The target was 7,8-dihydroneopterin aldolase from Bacteroidota, possibly a single domain of it.

Target sequence: MNKISIEGMVFYANHGFYEEENKIGGKFSVDLEFETRFESEASEKDNIDGTVNYEQVYAIVEGEMKITSKLLEHLAQRIIERMYKTFNNISNIRLKVSKLNPPLGGEVKAVSIILEK

Starting minibinder: GDEDLSPEEKLEKRYKLLQRIFTLYSLQLKNNVKELAKLEAEKEDEEEEKNKKRDVAMYKIFIAKTIRLMKETIEEMKEVKARQ

The two are predicted to dock like this:
Amino acid sequence: MNKISIEGMVFYANHGFYEEENKIGGKFSVDLEFETRFESEASEKDNIDGTVNYEQVYAIVEGEMKITSKLLEHLAQRIIERMYKTFNNISNIRLKVSKLNPPLGGEVKAVSIILEK
Amino acid sequence: GDEDLSPEEKLEKRYKLLQRIFTLYSLQLKNNVKELAKLEAEKEDEEEEKNKKRDVAMYKIFIAKTIRLMKETIEEMKEVKARQ
Repeated sequence: MNKISIEGMVFYANHGFYEEENKIGGKFSVDLEFETRFESEASEKDNIDGTVNYEQVYAIVEGEMKITSKLLEHLAQRIIERMYKTFNNISNIRLKVSKLNPPLGGEVKAVSIILEK
Repeated sequence: GDEDLSPEEKLEKRYKLLQRIFTLYSLQLKNNVKELAKLEAEKEDEEEEKNKKRDVAMYKIFIAKTIRLMKETIEEMKEVKARQ
């Protein structure tokens, strides 16, 4: 079982529980890791058709990040659901959605939700 | 709930909410200005230059939005106060 990770995907978006927070926006980061079984033919022939297409994964994440959510957990659930609907050869998704530089009064790099399904 | 509140009590609740909103925007403004200053002070890496330019532009937008929203909040607070 092989693992694929896509890390540090940056988005500017308006997610947040309070409507006032949503009006300003913020910087977000997404990290995604999952297991897959590479088809033997794709690996031997250097052929992308037998593996997970990284551009499709990014497009899924980008699309869901454009849909404003109050709860980062809900956003994370939507991303994971779309991943499983798109790829039938993946398992054990770990997804981390972070709001970077959150305005908490002190210096904080990120506040994150981590979902594993 | 709100249905149990007199008109005067509803105005006071709204005024307190606006004060909390102003405080939230103040924290956001301070944070965004601090982050912009950090970005502008960083030495440039050739591969990071495009990302830095995007980040700088976005924090300037966040700052402008925050200032506008703070002004609007102050104006609404004045209107609520005048109705009390």

Nothing here was measured in a lab: the structures were computed, and each effect was called from a model's assessment of the interface.

The first candidate carried Lys38Arg, in the binder's first helix, and the predicted binding verdict was favorable. Lys38 had formed a salt bridge with the target's Glu107, whereas arginine found no lasting partner. The binder's Leu27 gained contact with the target's Pro103, but its Glu35 and Tyr59 lost hydrogen bonds to the target's Asn101. These contacts did not readily explain the gain. The candidate became the running best.

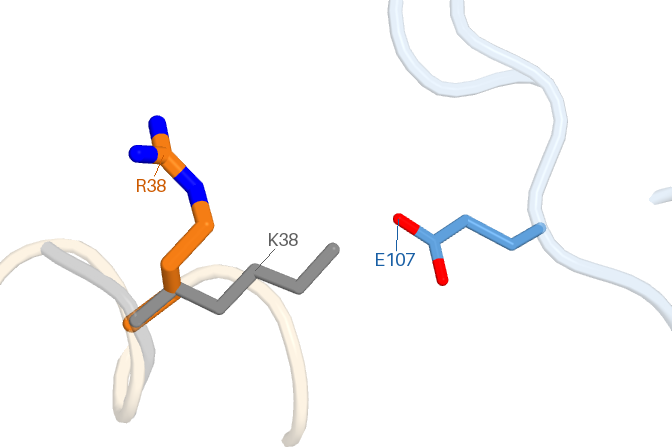
Lys38Arg beside the target's Glu107, with the old side chain in gray, the new one in orange and target residues in blue. Throughout, dashed lines are the polar contacts of just the one model drawn; the discussion ignores those that don't recur across predictions.

Next came Phe62Thr, in the second helix, which on this prediction would make binding far weaker. The phenylalanine had lain across the target's Tyr12, Ile24, Gly25 and Gly26, and with threonine the model could not place the binder reliably. Glycines leave backbone exposed for a flat ring to cover, and a small polar side chain probably could not do the same.

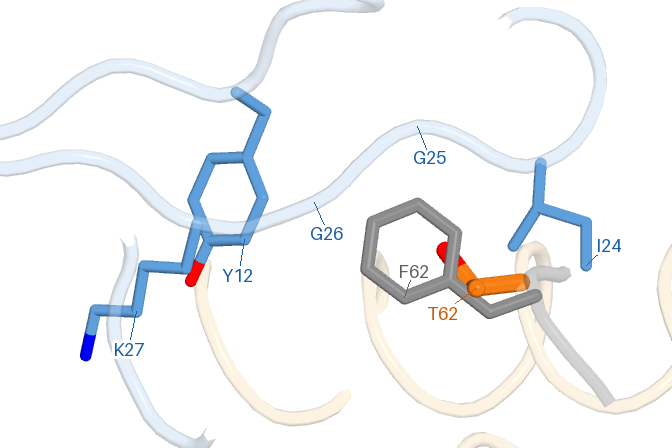
Phe62Thr with the target's Tyr12, Ile24, Gly25, Gly26 and Lys27.

Judged against the running best, Gln28Met in the first helix improved predicted binding. Methionine kept glutamine's contacts with the target's Ile24 and Pro103 and also reached its Glu21, while the binder's Leu24 picked up the target's Glu20. A flexible, nonpolar side chain plausibly suited the space between isoleucine and proline better than an amide did. Met28 was carried forward.

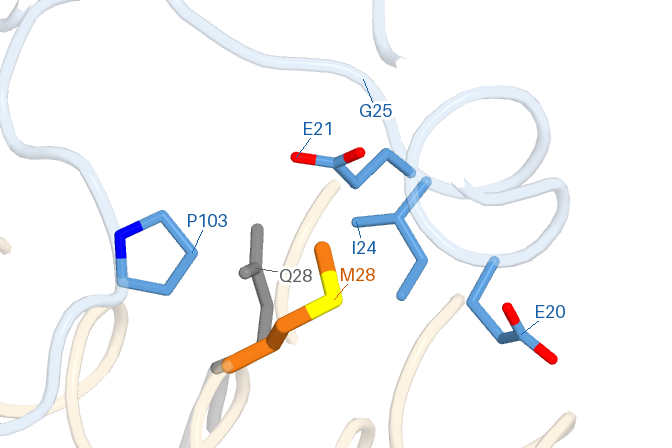
Gln28Met with the target's Glu20, Glu21, Ile24, Gly25 and Pro103.

The Leu24Arg form of the binder, altered one helical turn earlier, was predicted to grip the target about as tightly. Like leucine, arginine rested against the target's Tyr18 and Glu20, and it added a salt bridge to that glutamate. An exposed charge pair may barely repay the cost of shedding water. The running best stayed as it was.

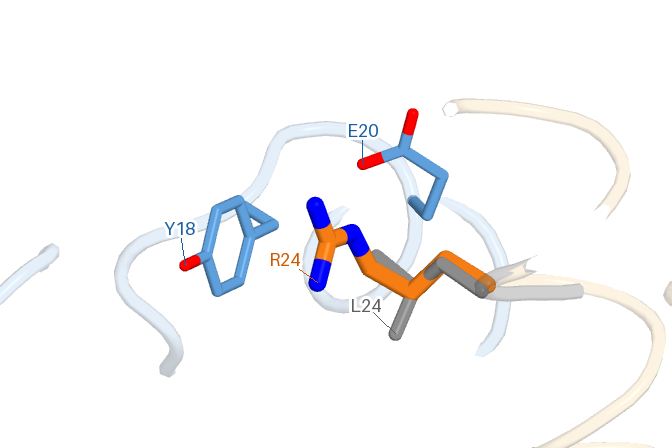
Leu24Arg with the target's Tyr18 and Glu20.

Combining Lys16Ala, Leu24Arg and Met28Gln in the first helix seemed to hurt predicted binding. Position 16 made no lasting contact as either residue, and Arg24 again paired with the target's Glu20. Gln28 gave up the target's Glu21, and the binder's Leu27 came away from Pro103. Since Leu24Arg alone had been neutral and Met28 had helped, the return to glutamine was the likeliest cause.

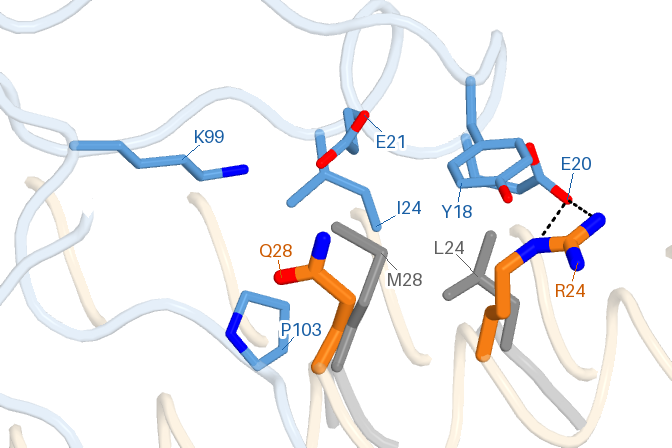
Met28Gln and Leu24Arg with the target's Tyr18, Glu20, Glu21, Ile24, Lys99 and Pro103.

For Ser26Thr, also in the first helix, the computed verdict was neutral. Neither side chain held any steady contact with the target, so the extra methyl group presumably had little to act on. Serine stayed.

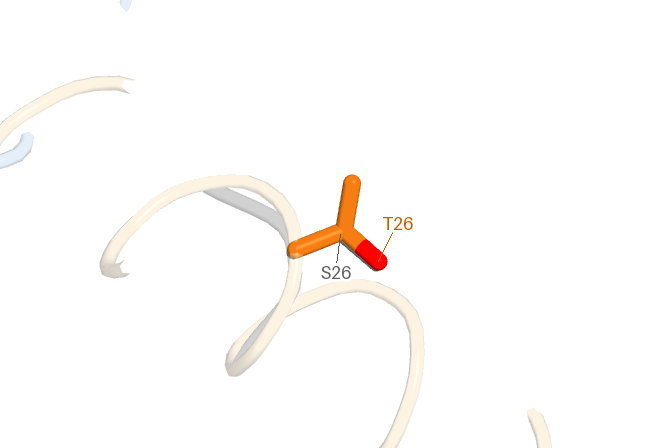
Ser26Thr, with no target residue close enough to draw.

Another candidate combined Phe22Leu and Leu24Arg in the first helix with Glu46Lys in the second, which on this prediction would make binding stronger. Positions 22 and 46 stayed off the target before and after. Arg24 formed its salt bridge with the target's Glu20, and the binder's Met28 also reached that glutamate. The same contacts had appeared with Leu24Arg alone, so they did not explain the gain, and no single substitution could be credited. All three entered the running best.

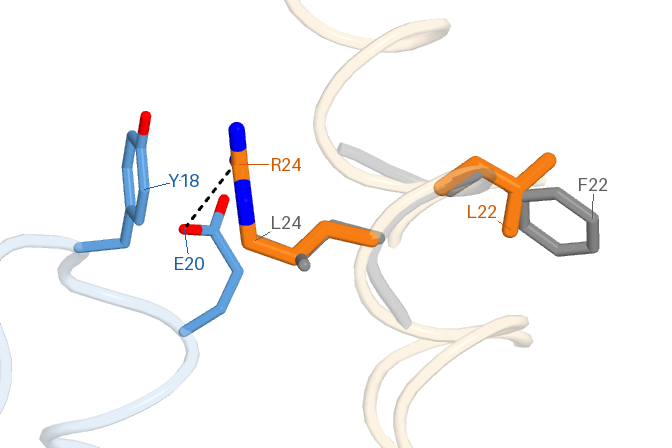
Leu24Arg and Phe22Leu with the target's Tyr18 and Glu20.

Judged against this new running best, Met28Gln alone greatly diminished predicted binding. Methionine had touched the target's Glu20, Glu21, Ile24 and Pro103, and glutamine kept only the latter two. The binder's Arg24 also lost its packing against Glu20. This supported the idea that methionine filled the space better and helped seat its neighbor.

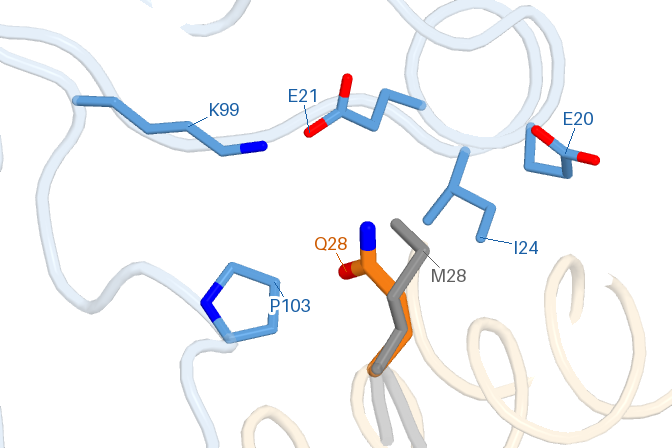
Met28Gln with the target's Glu20, Glu21, Ile24, Lys99 and Pro103.

The Asp55Val form, changed in the second helix, was expected to grip the target far less tightly. Aspartate had made a hydrogen bond to the target's Tyr12 and a salt bridge to its Lys27, both on strands. Valine could only lean on Tyr12. The binder's Thr66 also left the target's Ile24, and a new hydrogen bond from its Asn31 to the target's Pro102 backbone apparently could not compensate.

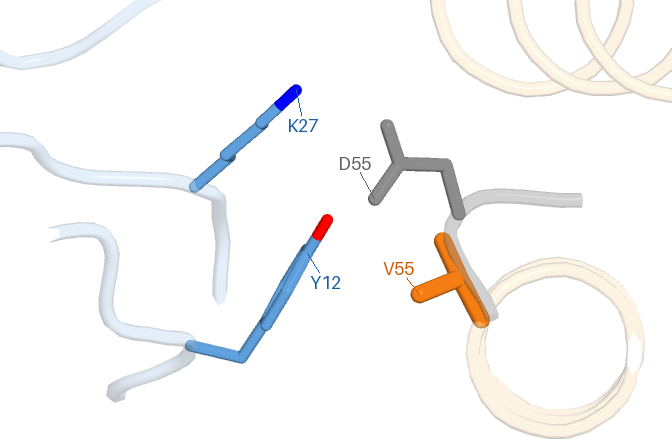
Asp55Val with the target's Tyr12 and Lys27.

The Leu27Lys change, in the first helix, seemed to help predicted binding. Leucine had rested on the target's Pro103, while lysine formed a salt bridge with Glu107 in the same loop, and the pose shifted. The binder's Arg14 now paired with the target's Glu20, and its Leu17 met the target's Tyr18. The binder's Ile21 left Glu20, and its Arg24 moved from Tyr18 and Glu20 over to the loop. The gain may have come from this whole rearrangement as much as from the new charge pair. Lys27 joined the running best.

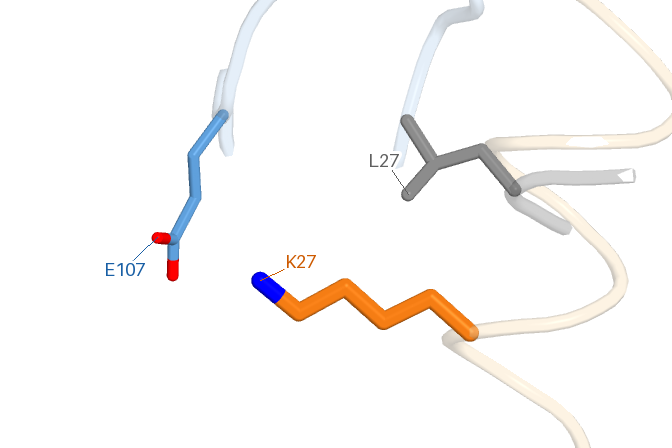
Leu27Lys with the target's Glu107, the old binder laid onto the new pose.

For Arg14Asn, Leu17Glu and Leu18Phe together, the predicted verdict was strongly unfavorable. All three original first-helix residues had touched the target's Glu20, Arg14 through a salt bridge, and Leu17 had also touched its Tyr18. No trustworthy pose emerged for the variant. Removing a positive charge and adding a negative one beside a glutamate was a plausible cause, though the substitutions were not tested separately.

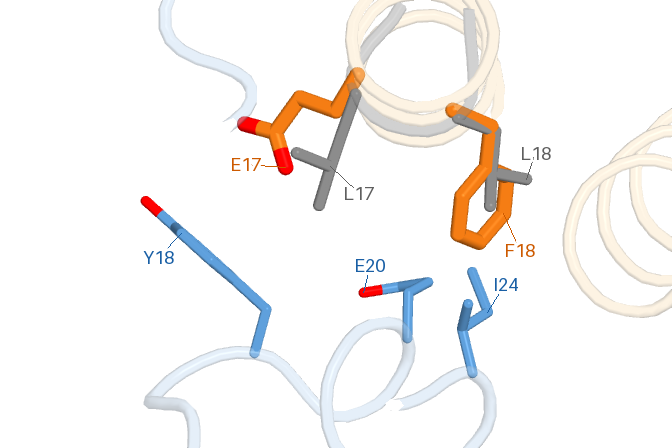
Leu17Glu and Leu18Phe with the target's Tyr18, Glu20 and Ile24, the variant laid onto the earlier design's pose.

On the next prediction, Asp55Tyr would make binding much weaker. Tyrosine packed against the target's Tyr12 and Lys27 but lost aspartate's hydrogen bond and salt bridge. The pose shifted too, with the binder's Arg14 leaving the target's Glu20 and its Arg24 returning there. As with valine, packing seemed a poor replacement for a short, charged side chain that served both partners.

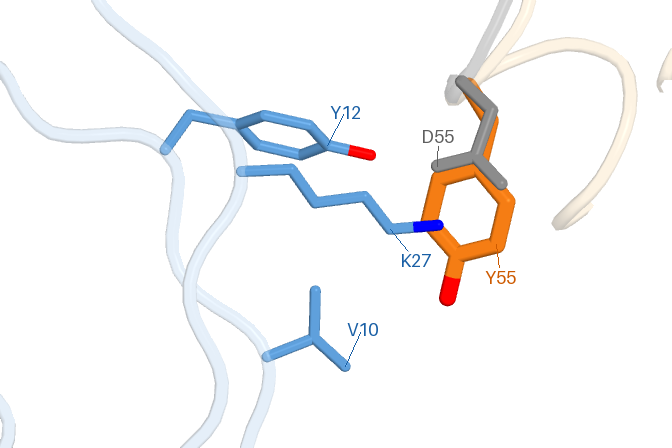
Asp55Tyr with the target's Val10, Tyr12 and Lys27.

Against the running best, Lys65Tyr in the second helix sharply reduced predicted binding. Lysine had touched only the target's Ile24. Tyrosine also reached the target's Asn101, Pro102 and Pro103 and hydrogen-bonded to its Gly25 backbone, but with the binder in a different pose. The richer local contacts perhaps came at the expense of the overall fit.

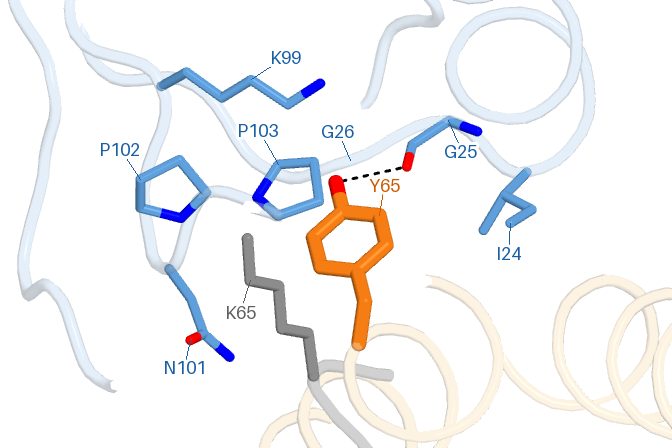
Lys65Tyr with the target's Ile24, Gly25, Gly26, Lys99 and Asn101 to Pro103, the old binder laid onto the new pose.

The Arg24Leu form was predicted to grip the target far less tightly. In the running best, arginine lay along the target's Asn101, Pro103 and Glu107, hydrogen-bonding to Asn101 and to the backbone of Val108. Leucine could make neither bond and settled back on the target's Tyr18 and Glu20, while the pose shifted and the binder's Arg14 lost its salt bridge. An exchange that had once been neutral now mattered, probably because arginine had taken on a new job after Leu27Lys.

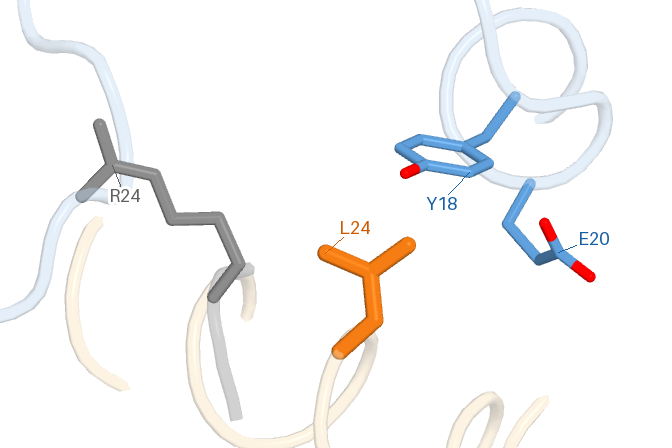
Arg24Leu with the target's Tyr18 and Glu20, the old binder laid onto the new pose.

Making Arg54Leu, Asp55Glu and Phe62Asn together in the second helix seemed to hurt predicted binding badly. Leu54 lost arginine's contact with the target's Tyr12, and Glu55 kept the salt bridge to the target's Lys27 but not the hydrogen bond to Tyr12. Asn62 held only the target's Ile24, through packing and a backbone hydrogen bond, and the pose shifted. Each substitution had loosened a link to Tyr12, so the blame could not be pinned on one.

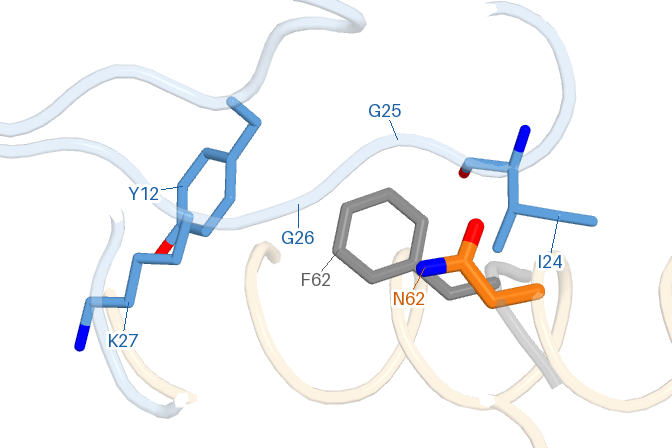
Phe62Asn with the target's Tyr12, Ile24, Gly25, Gly26 and Lys27.

With Tyr25His in the first helix, the computed verdict was strongly unfavorable. Tyrosine had packed against the target's Ile24 and hydrogen-bonded to its Gly25 backbone, whereas histidine touched only the target's Glu20. The pose shifted, and the binder's Arg14 and Leu17 lost their holds on Glu20 and Tyr18 respectively. The shorter ring probably could not span the distance that tyrosine and its hydroxyl had covered.

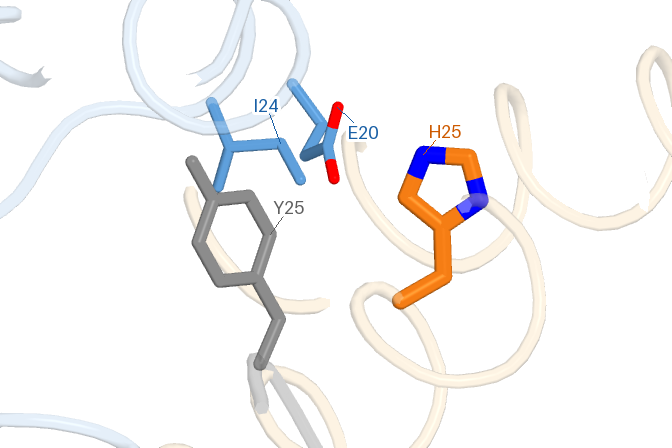
Tyr25His with the target's Glu20 and Ile24.

Phe62Val, as modelled, would make binding weaker. Valine kept contact with the target's Ile24 but lost its Tyr12, Gly25 and Gly26. The penalty was milder than threonine's had been in an earlier design, yet it suggested that this position needed the ring's breadth as well as its nonpolar character.

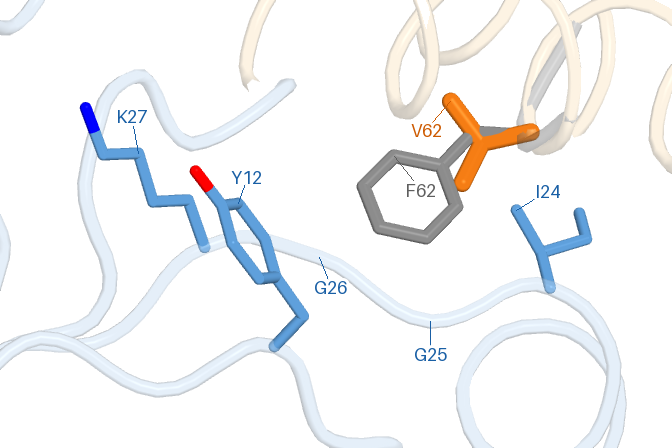
Phe62Val with the target's Tyr12, Ile24, Gly25, Gly26 and Lys27.

Compared with the running best, the combination of Leu18Val, Ile21Lys and Phe62Met greatly diminished predicted binding. Leu18 had touched the target's Glu20, Ile21 its Ile24 and Pro103, and Phe62 the patch around its Tyr12. The variant could not be placed with confidence. Losing the ring, putting a charge against a nonpolar surface and shortening position 18 could each have contributed.

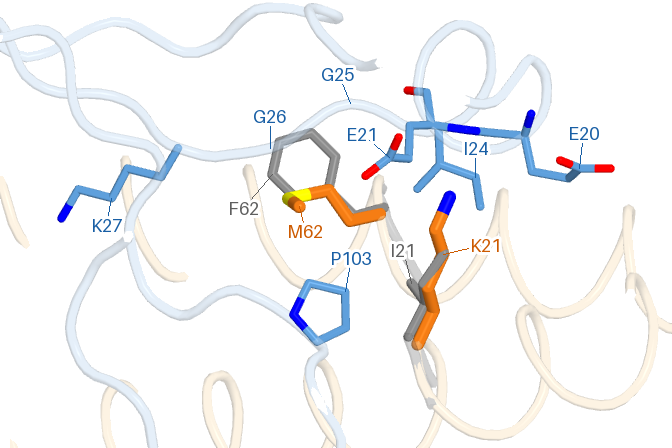
Phe62Met and Ile21Lys with the target's Glu20, Glu21, Ile24 to Lys27 and Pro103, the variant laid onto the earlier design's pose.

The Arg24His form was expected to grip the target much less tightly. Histidine stayed on the target's Asn101 and Pro103 and hydrogen-bonded to the Asn101 backbone, but no longer reached Glu107 or Val108. The binder's Lys27 lost its salt bridge to Glu107, and its Tyr59 lost a hydrogen bond to Asn101, although its Arg20 gained the target's Leu104 and Gly105. Like leucine, histidine seemed to lack the length and charge to engage the whole loop.

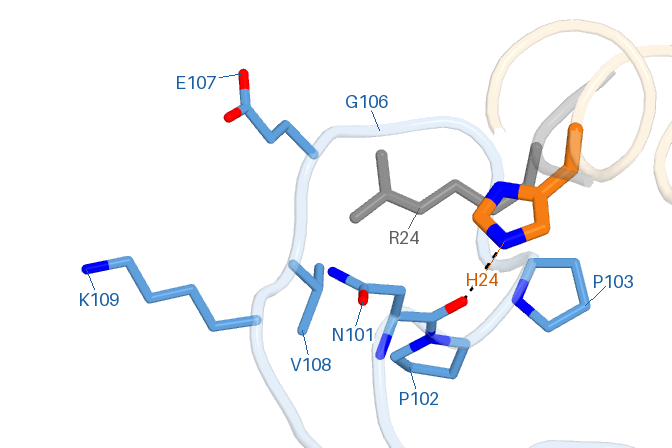
Arg24His with the target's Asn101 to Pro103 and Gly106 to Lys109.

The best design overall was the Leu27Lys candidate, which also carried Phe22Leu, Leu24Arg, Gln28Met, Lys38Arg and Glu46Lys. Its interface was modelled with confidence, and its predicted binding was far better than that of the starting design.

Final sequence: GDEDLSPEEKLEKRYKLLQRILTRYSKMLKNNVKELARLEAEKEDKEEEKNKKRDVAMYKIFIAKTIRLMKETIEEMKEVKARQ

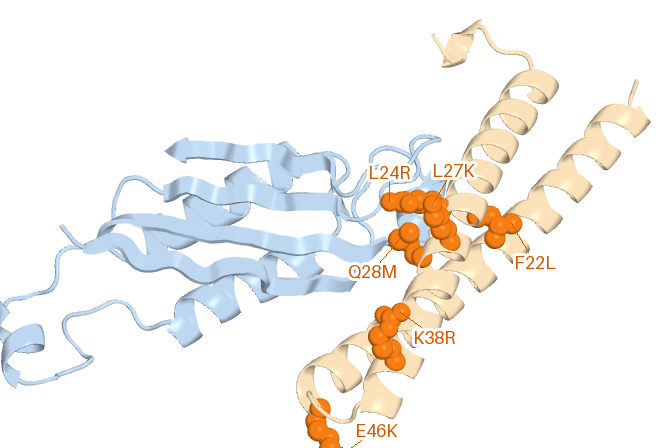
The whole final complex, with the target in pale blue, the binder in pale orange and the side chains that differ from the start as orange spheres.

On the binder's second helix, the predictions favored a broad aromatic ring at position 62, covering the target's Tyr12, Ile24, Gly25 and Gly26. They also favored aspartate at 55, engaging both Tyr12 and the target's Lys27. Smaller residues at 62, uncharged ones at 55 and tyrosine at 65 were all disfavored.

On the first helix, they favored long, positive side chains facing the target's loop from Asn101 to Val108, with arginine at 24 for its hydrogen bonds and lysine at 27 for the target's Glu107. Position 25 preferred tyrosine, which reached the target's Gly25 backbone. Methionine beat glutamine at 28, though only the earlier pose was tested. The binder's Arg14, Leu17 and Leu18 around the target's Glu20, and its Ile21 against the target's Ile24 and Pro103, looked worth keeping on the weaker evidence of combined substitutions. Above all, the predictions favored preserving these contacts as a set, since extra local contacts did not make up for pulling the binder out of its final pose.